The target was a polymerase beta nucleotidyltransferase domain-containing protein from Runella.

Target sequence, possibly a single domain: MQSLTTIIQYLENSLFFQTYNLEKIGIFGSVAREEDANDLDLLIDGDPSDFKKWIQFKEKIEADLAIKVDIMFEKYADPIILYRAKKDLIYATRH

Starting nanobody, numbered sequentially rather than by an antibody scheme: QVQLQESGGGLVQAGGSLRVSCAASGRNVSNYDMAWFRQAPGKEREFLAAMTWDGRPKYGDSVRGRFTISRDYAKNSVDLQLDGLRPEDTAVYYCAAGFYRPSGFNPLELDYWGQGTQVTVSS

Structure prediction before any mutation:
Amino acid sequence: MQSLTTIIQYLENSLFFQTYNLEKIGIFGSVAREEDANDLDLLIDGDPSDFKKWIQFKEKIEADLAIKVDIMFEKYADPIILYRAKKDLIYATRH
Amino acid sequence: QVQLQESGGGLVQAGGSLRVSCAASGRNVSNYDMAWFRQAPGKEREFLAAMTWDGRPKYGDSVRGRFTISRDYAKNSVDLQLDGLRPEDTAVYYCAAGFYRPSGFNPLELDYWGQGTQVTVSS
């Protein structure tokens, strides 16, 4: 399992922000709490209409980090679950 | 095992309207989020709209008020009303379904797909 720091460095050193037109990628859940994790939970503030783009985004990270990625789109998130996720939230940001 | 069957596609003049319908059958289908996608020739499949298992509509940005989704729980069907159609709306329209997720609707997590229904908009 990659550490939180390694995951942030991976995301910030990749061309993800340009390729997927993102300003930030939110990390929450067990990875953000620096606990043992079975998956990487990501919060995305992006347009879900771009279905294939987000599949490619998810699969690239899964391949590179060898971990299942679960994406939560802020636009469609349950308000209670989103509130809970935000308590742990750590961002990788665009440079 | 969920099966999805789209219907209601066809040829329509620009500015016209169509209603596409997705009938769902199988185990526990009332607990599924249902969604509409489309794929135009030479383009990637795109998410249009979804109806959550508990009756909440969700729309992709590309539809912006032209398309309206509705659900009939008694028939386990979800309809997409297509208004103000333009030639660039010509595509195969696909129904998809996934078991509901407590964290909210996610268009990337749909398990079942229909065969699609062709919508052709002539100028």
């Amino acid at each position: 399992m990659q550490s939180l720091t390694t995951i942030i460095q991976y995301l910030e050193n990749s061309l993800f922000f340009q390729t997927y037109n993102l300003e930030k990628i939110g990390i929450f859940g067990s990875v953000a709490r620096e606990e043992d994790a079975n998956d990487l939970d990501l919060l995305i503030d992006g347009d879900p209409s771009d279905f294939k783009k987000w599949i490619q985004f998810k699969e690239k990270i899964e391949a590179d980090l060898a971990i299942k990625v679960d994406i939560m789109f802020e636009k469609y998130a349950d308000p209670i679950i989103l509130y809970r996720a935000k308590k742990d939230l750590i961002y990788a940001t665009r440079h | 095992q969920v099966q999805l069957q789209e219907s209601g596609g066809g040829l329509v003049q620009a500015g016209g309207s169509l209603r596409v319908s997705c009938a769902a059958s199988g185990r526990n289908v009332s607990n599924y989020d249902m969604a509409w996608f489309r794929q135009a020739p030479g383009k990637e499949r795109e998410f249009l709209a979804a109806m959550t298992w508990d009756g909440r509509p969700k729309y992709g940005d590309s539809v912006r008020g032209r398309f309206t989704i509705s659900r009939d729980y008694a028939k386990n069907s979800v309809d997409l009303q297509l208004d103000g159609l333009r030639p660039e709306d010509t595509a195969v329209y696909y129904c998809a379904a996934g078991f509901y997720r407590p964290s909210g609707f996610n268009p990337l997590e749909l398990d079942y797909w229909g065969q699609g229904t062709q919508v052709t908009v002539s100028s």

All structures and binding effects here were computed, and only experiments could confirm them.

## Trial 1

When S103L+P107Y was introduced, the predicted complex was weaker than that of the starting design. Both mutations put larger, more hydrophobic side chains into the binder's CDR3 loop. Neither the start nor the variant had a reliable placement on the target, so no contact could account for the difference.

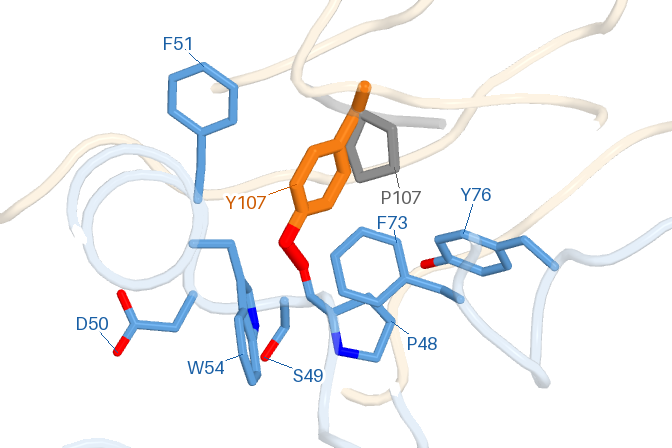
P107Y near target Pro48, Phe51, Trp54, Phe73 and Tyr76, with the old side chain gray, the new one orange and target residues blue. In every panel, a dashed line is a polar contact in that particular model; the text counts only contacts that most of the models share.

## Trial 2

Judged against the best design so far, still the start, the S103Y+F105L variant's predicted hold on the target was looser. CDR3 gained an aromatic ring at position 103 and gave one up at 105. The binding mode remained uncertain, leaving the effect of either change unknown.

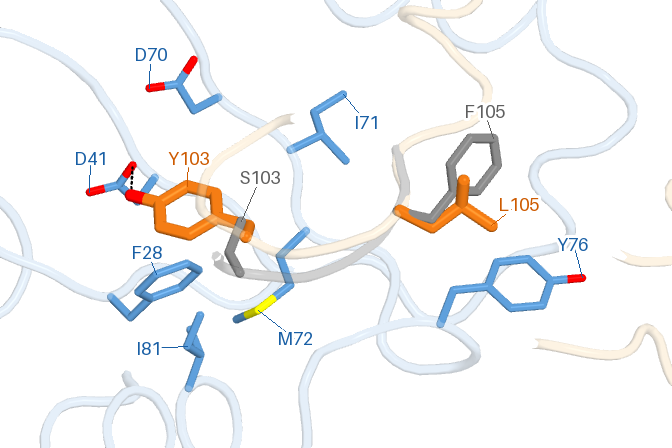
S103Y and F105L, with target Phe28, Asp41, Met72, Tyr76 and Ile81.

## Trial 3

Under Y59T+L108A, the binder's predicted affinity moved downward. Tyr59 in CDR2 and Leu108 in CDR3 were both replaced by smaller residues. That left less side-chain surface available for burial, although without a dependable model of the complex no particular lost contact could be identified.

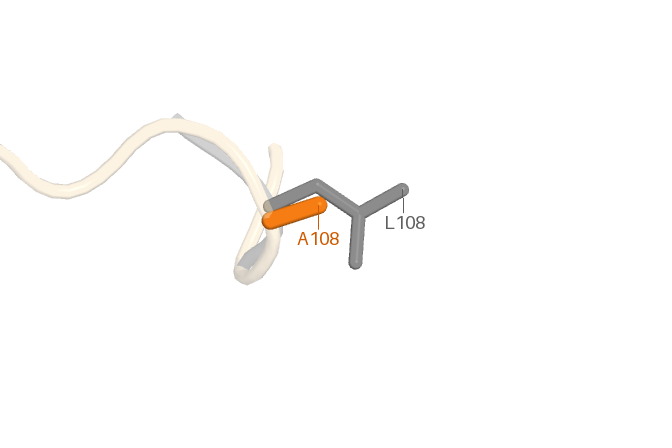
L108A, with the old binder laid onto the new pose and no target residue close enough to draw.

## Trial 4

With R101N+F105Y+L108R, the modelled complex was weaker. Within CDR3, a positive charge left position 101, another replaced the hydrophobic Leu108, and the ring at 105 acquired a hydroxyl. This more polar loop also failed to settle convincingly on the target.

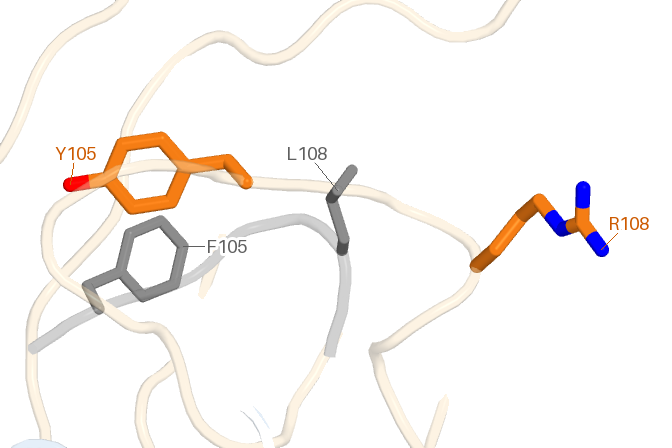
L108R and F105Y, with the old binder overlaid on the new pose and no target residue in drawing range.

## Trial 5

Compared with the start, the N106Y+P107W+L108A variant was predicted to hold the target more loosely. Large aromatics now sat side by side in CDR3, followed by a shortened residue 108. Such rings can bury much surface when they fit, but no trustworthy arrangement with the target emerged.

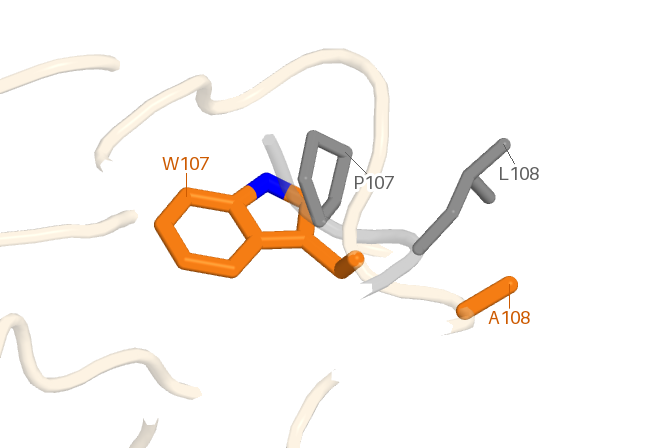
L108A and P107W, with the old binder superposed on the new pose and no target residue near enough to show.

## Trial 6

Under Y59F+P107S, computed affinity fell. The binder lost the hydroxyl of Tyr59 in CDR2, while serine lifted the backbone constraint of Pro107 in CDR3. The docking was still too uncertain to show which change mattered.

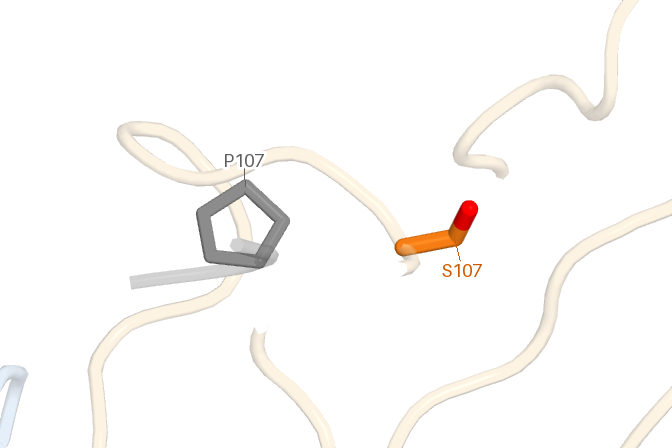
P107S, with the old binder laid onto the new pose and no target residue within drawing distance.

## Trial 7

When Y59W+L108F was introduced, the predicted complex was weaker. Both mutations added bulk, through a larger ring system in CDR2 and an aromatic in place of leucine in CDR3. The extra hydrophobic surface did not yield a well-defined interface.

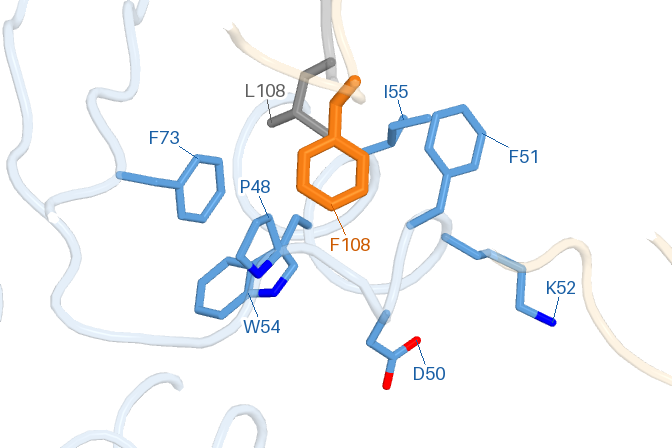
L108F, with target Pro48, Phe51, Trp54, Ile55 and Phe73.

## Trial 8

Judged against the best design so far, the Y59T+F105I variant's modelled grip was looser. Aromatics in the binder's CDR2 and CDR3 gave way to smaller, beta-branched residues, which branch right beside the backbone. With the binder's position unresolved, contacts offered no explanation.

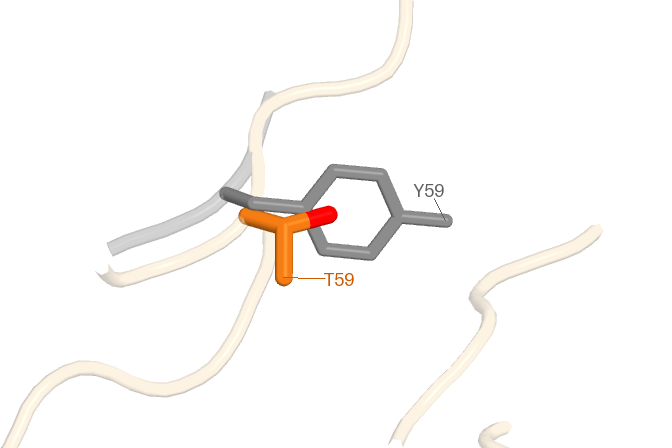
Y59T, with the old binder overlaid on the new pose and no target residue close enough to appear.

## Trial 9

Under K58Y+L108F, expected affinity went down. Tyrosine replaced the charged Lys58 in the binder's CDR2, and phenylalanine was tried again at 108 in CDR3. That ring had now appeared in two unfavorable pairs, but never alone or in a credible pose.

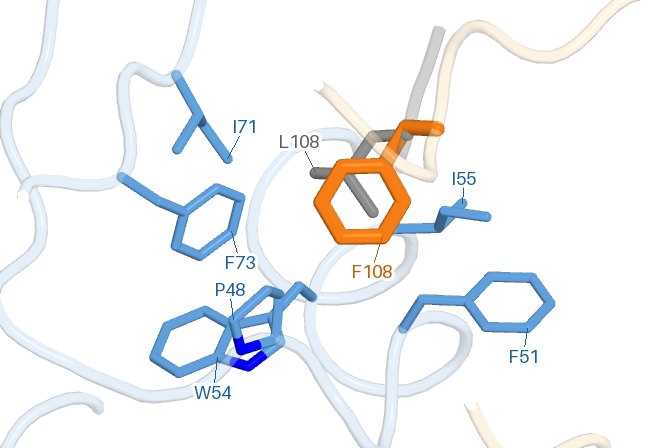
L108F beside target Phe51, Trp54, Ile55, Ile71 and Phe73.

## Trial 10

Introducing S103T+P107I+L108I gave a weaker predicted complex. All three CDR3 positions became beta-branched, which tends to favor an extended backbone. No reliable pose resulted, and the outcome for the combination said little about its individual mutations.

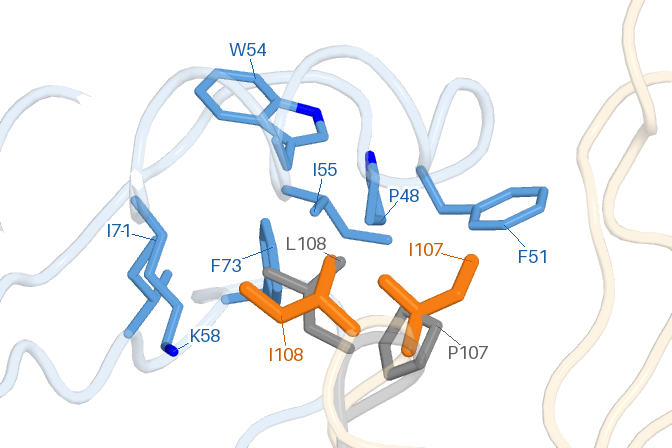
L108I and P107I, with target Pro48, Phe51, Trp54, Ile55 and Phe73.

## Trial 11

Relative to the start, the V29S+S103H+P107E variant's computed hold was looser. The binder's CDR1 lost a hydrophobic valine, while CDR3 gained an imidazole ring and a negative charge. The binding mode stayed undefined, so the starting sequence remained the best design so far.

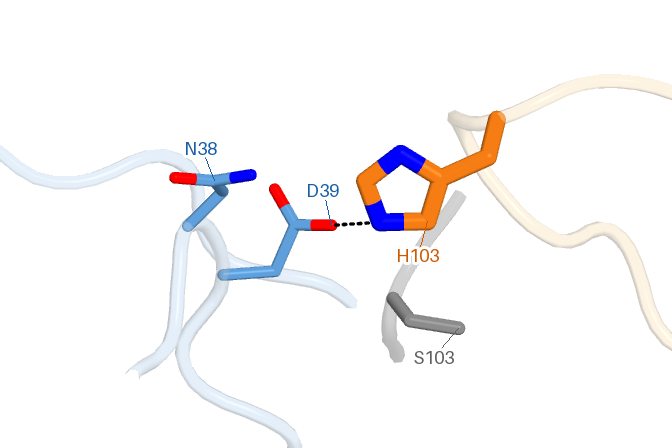
S103H near target Asn38 and Asp39, with the old binder laid onto the new pose.

## Trial 12

Under S103R+L108I, predicted affinity moved upward, and the pair was carried forward. For the first time, the binder had a credible pose. Its Arg103 lay against target Phe28, Met72 and Ile81, formed a salt bridge with Asp41, and shared a backbone-to-backbone hydrogen bond with Asp78. Binder Ile108 nestled against a hydrophobic patch formed by the target's helical Phe51, Trp54 and Ile55 and strand residue Ile71.

Arginine's long stalk and charged tip plausibly suited a site that mixed nonpolar and acidic groups. Ile108 had not been enough in the trial 10 combination, and neither mutation was tested alone.

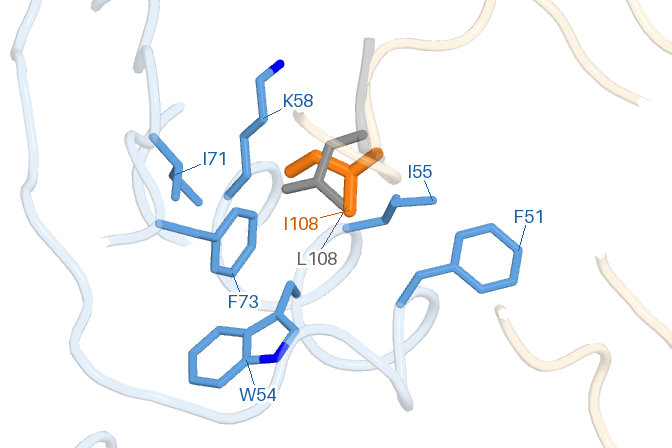
L108I, with target Phe51, Trp54, Ile55, Lys58, Ile71 and Phe73.

## Trial 13

When K58F+R101N was introduced, the modelled complex was tighter, and both mutations were kept. In the binder's CDR2, Phe58 rested on target Tyr76, as lysine had before. A ring may have been the better partner for that tyrosine, and the swap also removed a positive charge near target Lys75.

CDR3 position 101 made no lasting contact as either arginine or asparagine. Elsewhere, binder Pro107 gained packing against target Phe51, while the backbone of binder Tyr59 lost a hydrogen bond to Lys75. The gain could not be divided between the mutations.

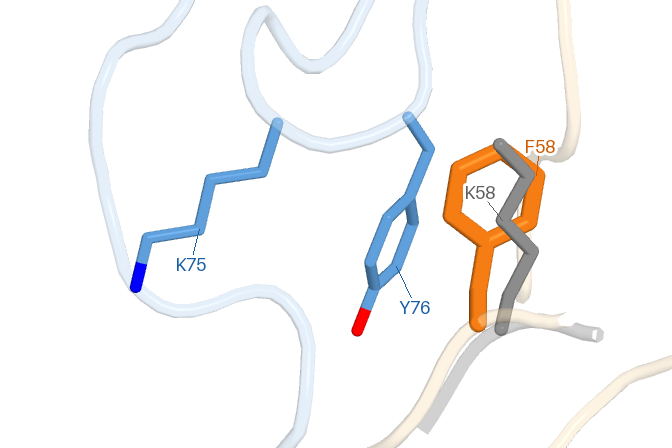
K58F, with target Lys75 and Tyr76.

## Trial 14

Judged against the best design so far, the P102T+I108V variant's predicted hold was far looser. The binder no longer had a dependable pose. Its Pro102 had only grazed target Asp78 and Ile81, whereas Ile108 had been seated against Phe51, Trp54, Ile55 and Phe73.

Valine, one carbon shorter, may have underfilled that hydrophobic patch. Alternatively, losing proline may have loosened CDR3 just before Arg103. Both mutations were discarded.

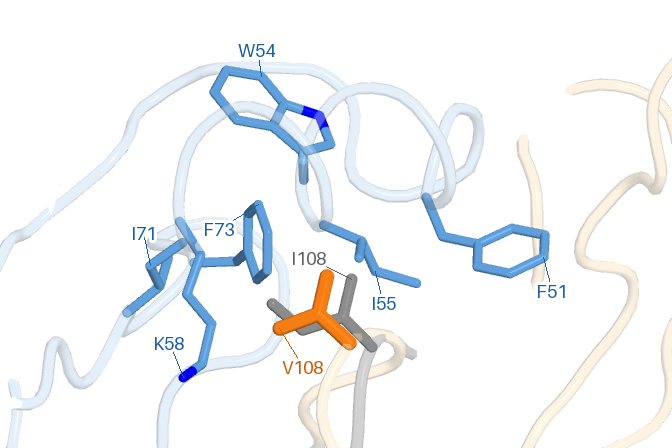
I108V, with target Phe51, Trp54, Ile55, Ile71 and Phe73.

## Trial 15

Under R103F+P107I, computed affinity rose, making this the best design so far. Binder Phe103 gave up arginine's salt bridge but kept the packing on target Phe28, Met72 and Ile81 and the backbone bond with Asp78. It also lay against Asp41 and Asp70. Binder Ile107 retained proline's contacts with target Phe51, Phe73 and Tyr76 and reached Pro48 too.

Binder Arg56 gained a hydrogen bond to the backbone of target Ala77, while framework residues Phe47 and Asp61 lost contacts with the target loop carrying Asp47 and Ser49. The salt bridge was evidently dispensable here, and broader packing at either CDR3 position may have outweighed it.

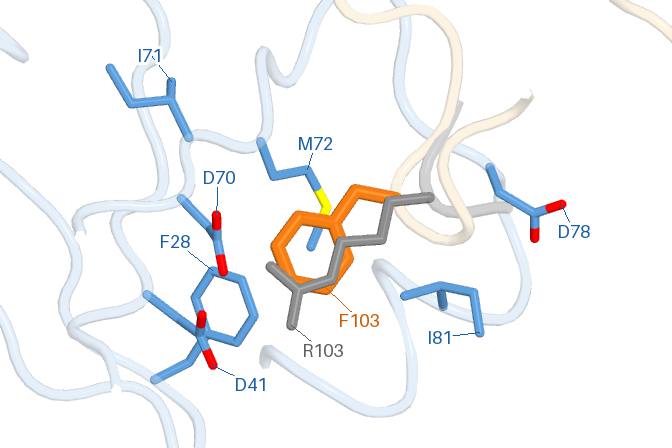
R103F, with target Phe28, Asp41, Asp70, Met72, Asp78 and Ile81.

## Trial 16

When F103S+I107P restored the starting residues at these CDR3 positions, the predicted complex was much weaker. Binder Ser103 kept the backbone bond with target Asp78, but its packing shrank to Met72 alone. Pro107 touched the same target residues as isoleucine had.

The binder also lost the bond from Arg56 to target Ala77, and new contacts from its Phe47 to Ser49 and its Asn106 to Phe73 did not compensate. The space vacated by the ring at 103 seemed the likeliest cause, although the double mutation could not prove it.

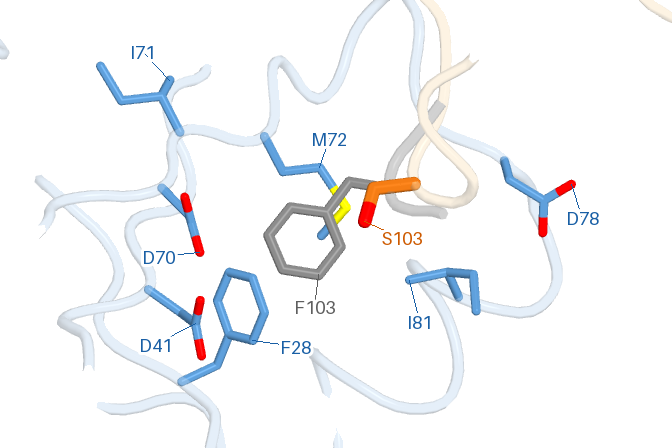
F103S, with target Phe28, Asp41, Asp70, Met72, Asp78 and Ile81.

## Trial 17

Compared with the best design so far, the D54N+Y59F+Y100R variant's predicted hold was firmer, and all three mutations were retained. Binder positions 54 in CDR2 and 100 in CDR3 had no persistent target contact before or after. Phe59 in CDR2 just brushed target Tyr76, which the tyrosine had not steadily reached.

The clearer change was at binder Glu109, which gained a salt bridge with target Lys58 and no longer sat near the like-charged Asp70. The mutations may have acted indirectly, by adjusting the loops or making the binder more positive opposite an acidic surface. Their own contacts did little to explain the gain.

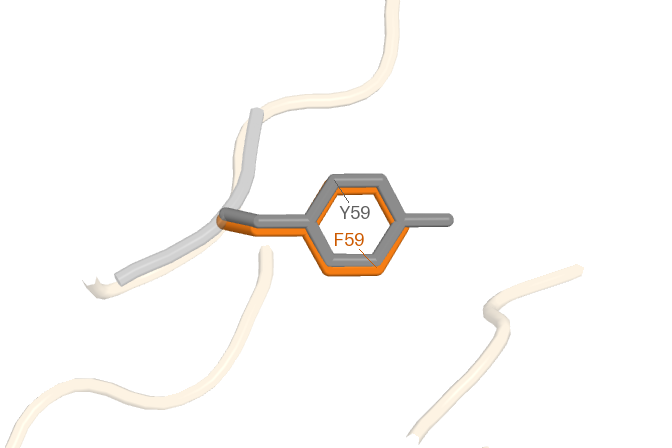
Y59F, with no target residue close enough to be drawn.

## Trial 18

Under F103Y+F105L, modelled affinity dropped sharply. Binder Tyr103 preserved most of phenylalanine's contacts and added a hydrogen bond to target Asp41, but no longer packed on Ile71. Leu105, also in CDR3, kept both the packing and the backbone bond with target Tyr76. Binder Phe47 gained contact with Tyr76, while Ile107 lost Phe73.

These modest shifts did not fully explain so large a fall. The hydroxyl may have been costly to fit and bury, or leucine may have matched Tyr76 less well than a ring. The pair was dropped despite its added hydrogen bond.

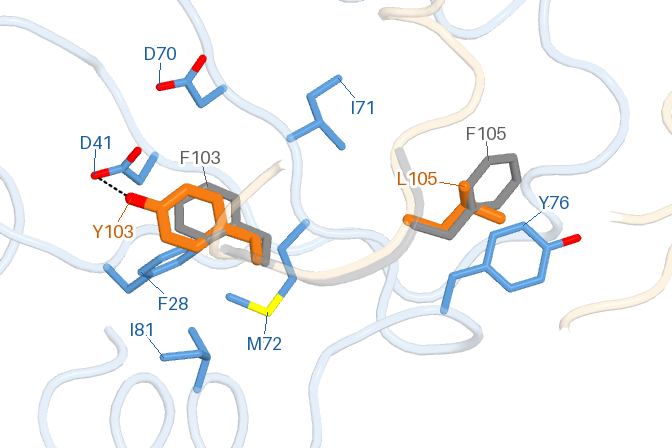
F103Y and F105L, with target Phe28, Asp41, Ile71, Met72, Tyr76 and Ile81.

## Trial 19

When F103I+I107Y was introduced, the predicted complex was far weaker. The binder lost its defined pose, in which Phe103 had filled the site around target Phe28, Met72 and Ile81, and Ile107 had lain among Pro48, Phe51, Phe73 and Tyr76. Isoleucine may have lacked the reach and flat face needed at 103, or tyrosine may have crowded the site at 107.

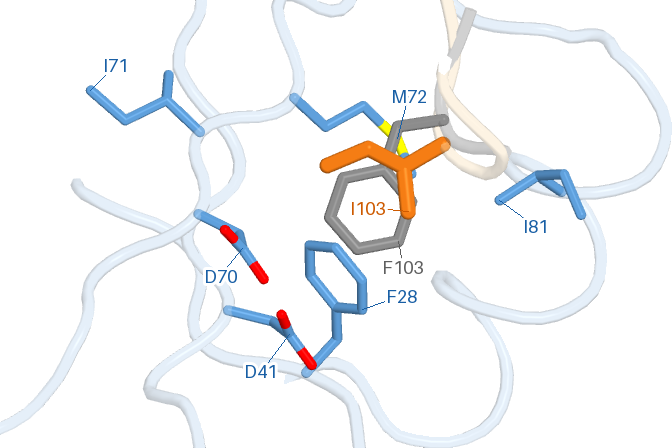
F103I, with target Phe28, Asp41, Asp70, Ile71, Met72 and Ile81.

## Final design and the target's preferences

The best design overall came from trial 17 and carried D54N+K58F+Y59F+Y100R+R101N+S103F+P107I+L108I. It was predicted to bind far better than the start, with moderate confidence in the modelled interface.

Final sequence: QVQLQESGGGLVQAGGSLRVSCAASGRNVSNYDMAWFRQAPGKEREFLAAMTWNGRPFFGDSVRGRFTISRDYAKNSVDLQLDGLRPEDTAVYYCAAGFRNPFGFNIIELDYWGQGTQVTVSS

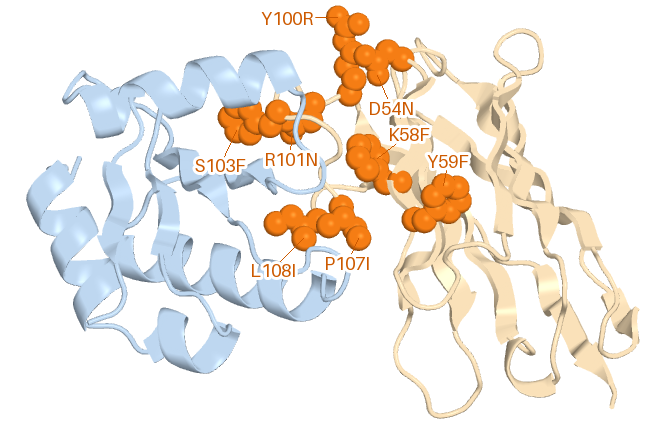
The final complex, with the target pale blue, the binder pale orange and side chains that differ from the start as orange spheres.

The predictions favored an interface carried by hydrophobic CDR3 side chains. Binder position 103 did best with phenylalanine, spread across target Phe28, Met72, Ile81 and neighboring strand residues, while arginine was workable. Isoleucines at 107 and 108 covered the patch around target Phe51, Trp54 and Phe73, with framework Phe37, Arg45 and Phe47 also bearing on Phe51. Binder Phe58 and Phe105 both packed on target Tyr76.

The favored polar contacts largely involved the target's backbone: binder Phe103 bonded with Asp78, Phe105 with Tyr76, Asn106 with Ile71 and Arg56 with Ala77. Binder Glu109 and Asp61 formed salt bridges with target Lys58 and Lys75, respectively. Like charges remained close where binder Asp61 approached target Asp47 and binder Arg64 approached Lys75.

Because mutations always came in groups, the warnings applied to combinations. The predictions disfavored those that shrank residue 103 or gave it a hydroxyl, replaced Phe105, put a large aromatic at 107, or made 108 smaller, aromatic or charged. Overall, they favored closely fitting nonpolar side chains, held by backbone hydrogen bonds and flanked by complementary charges.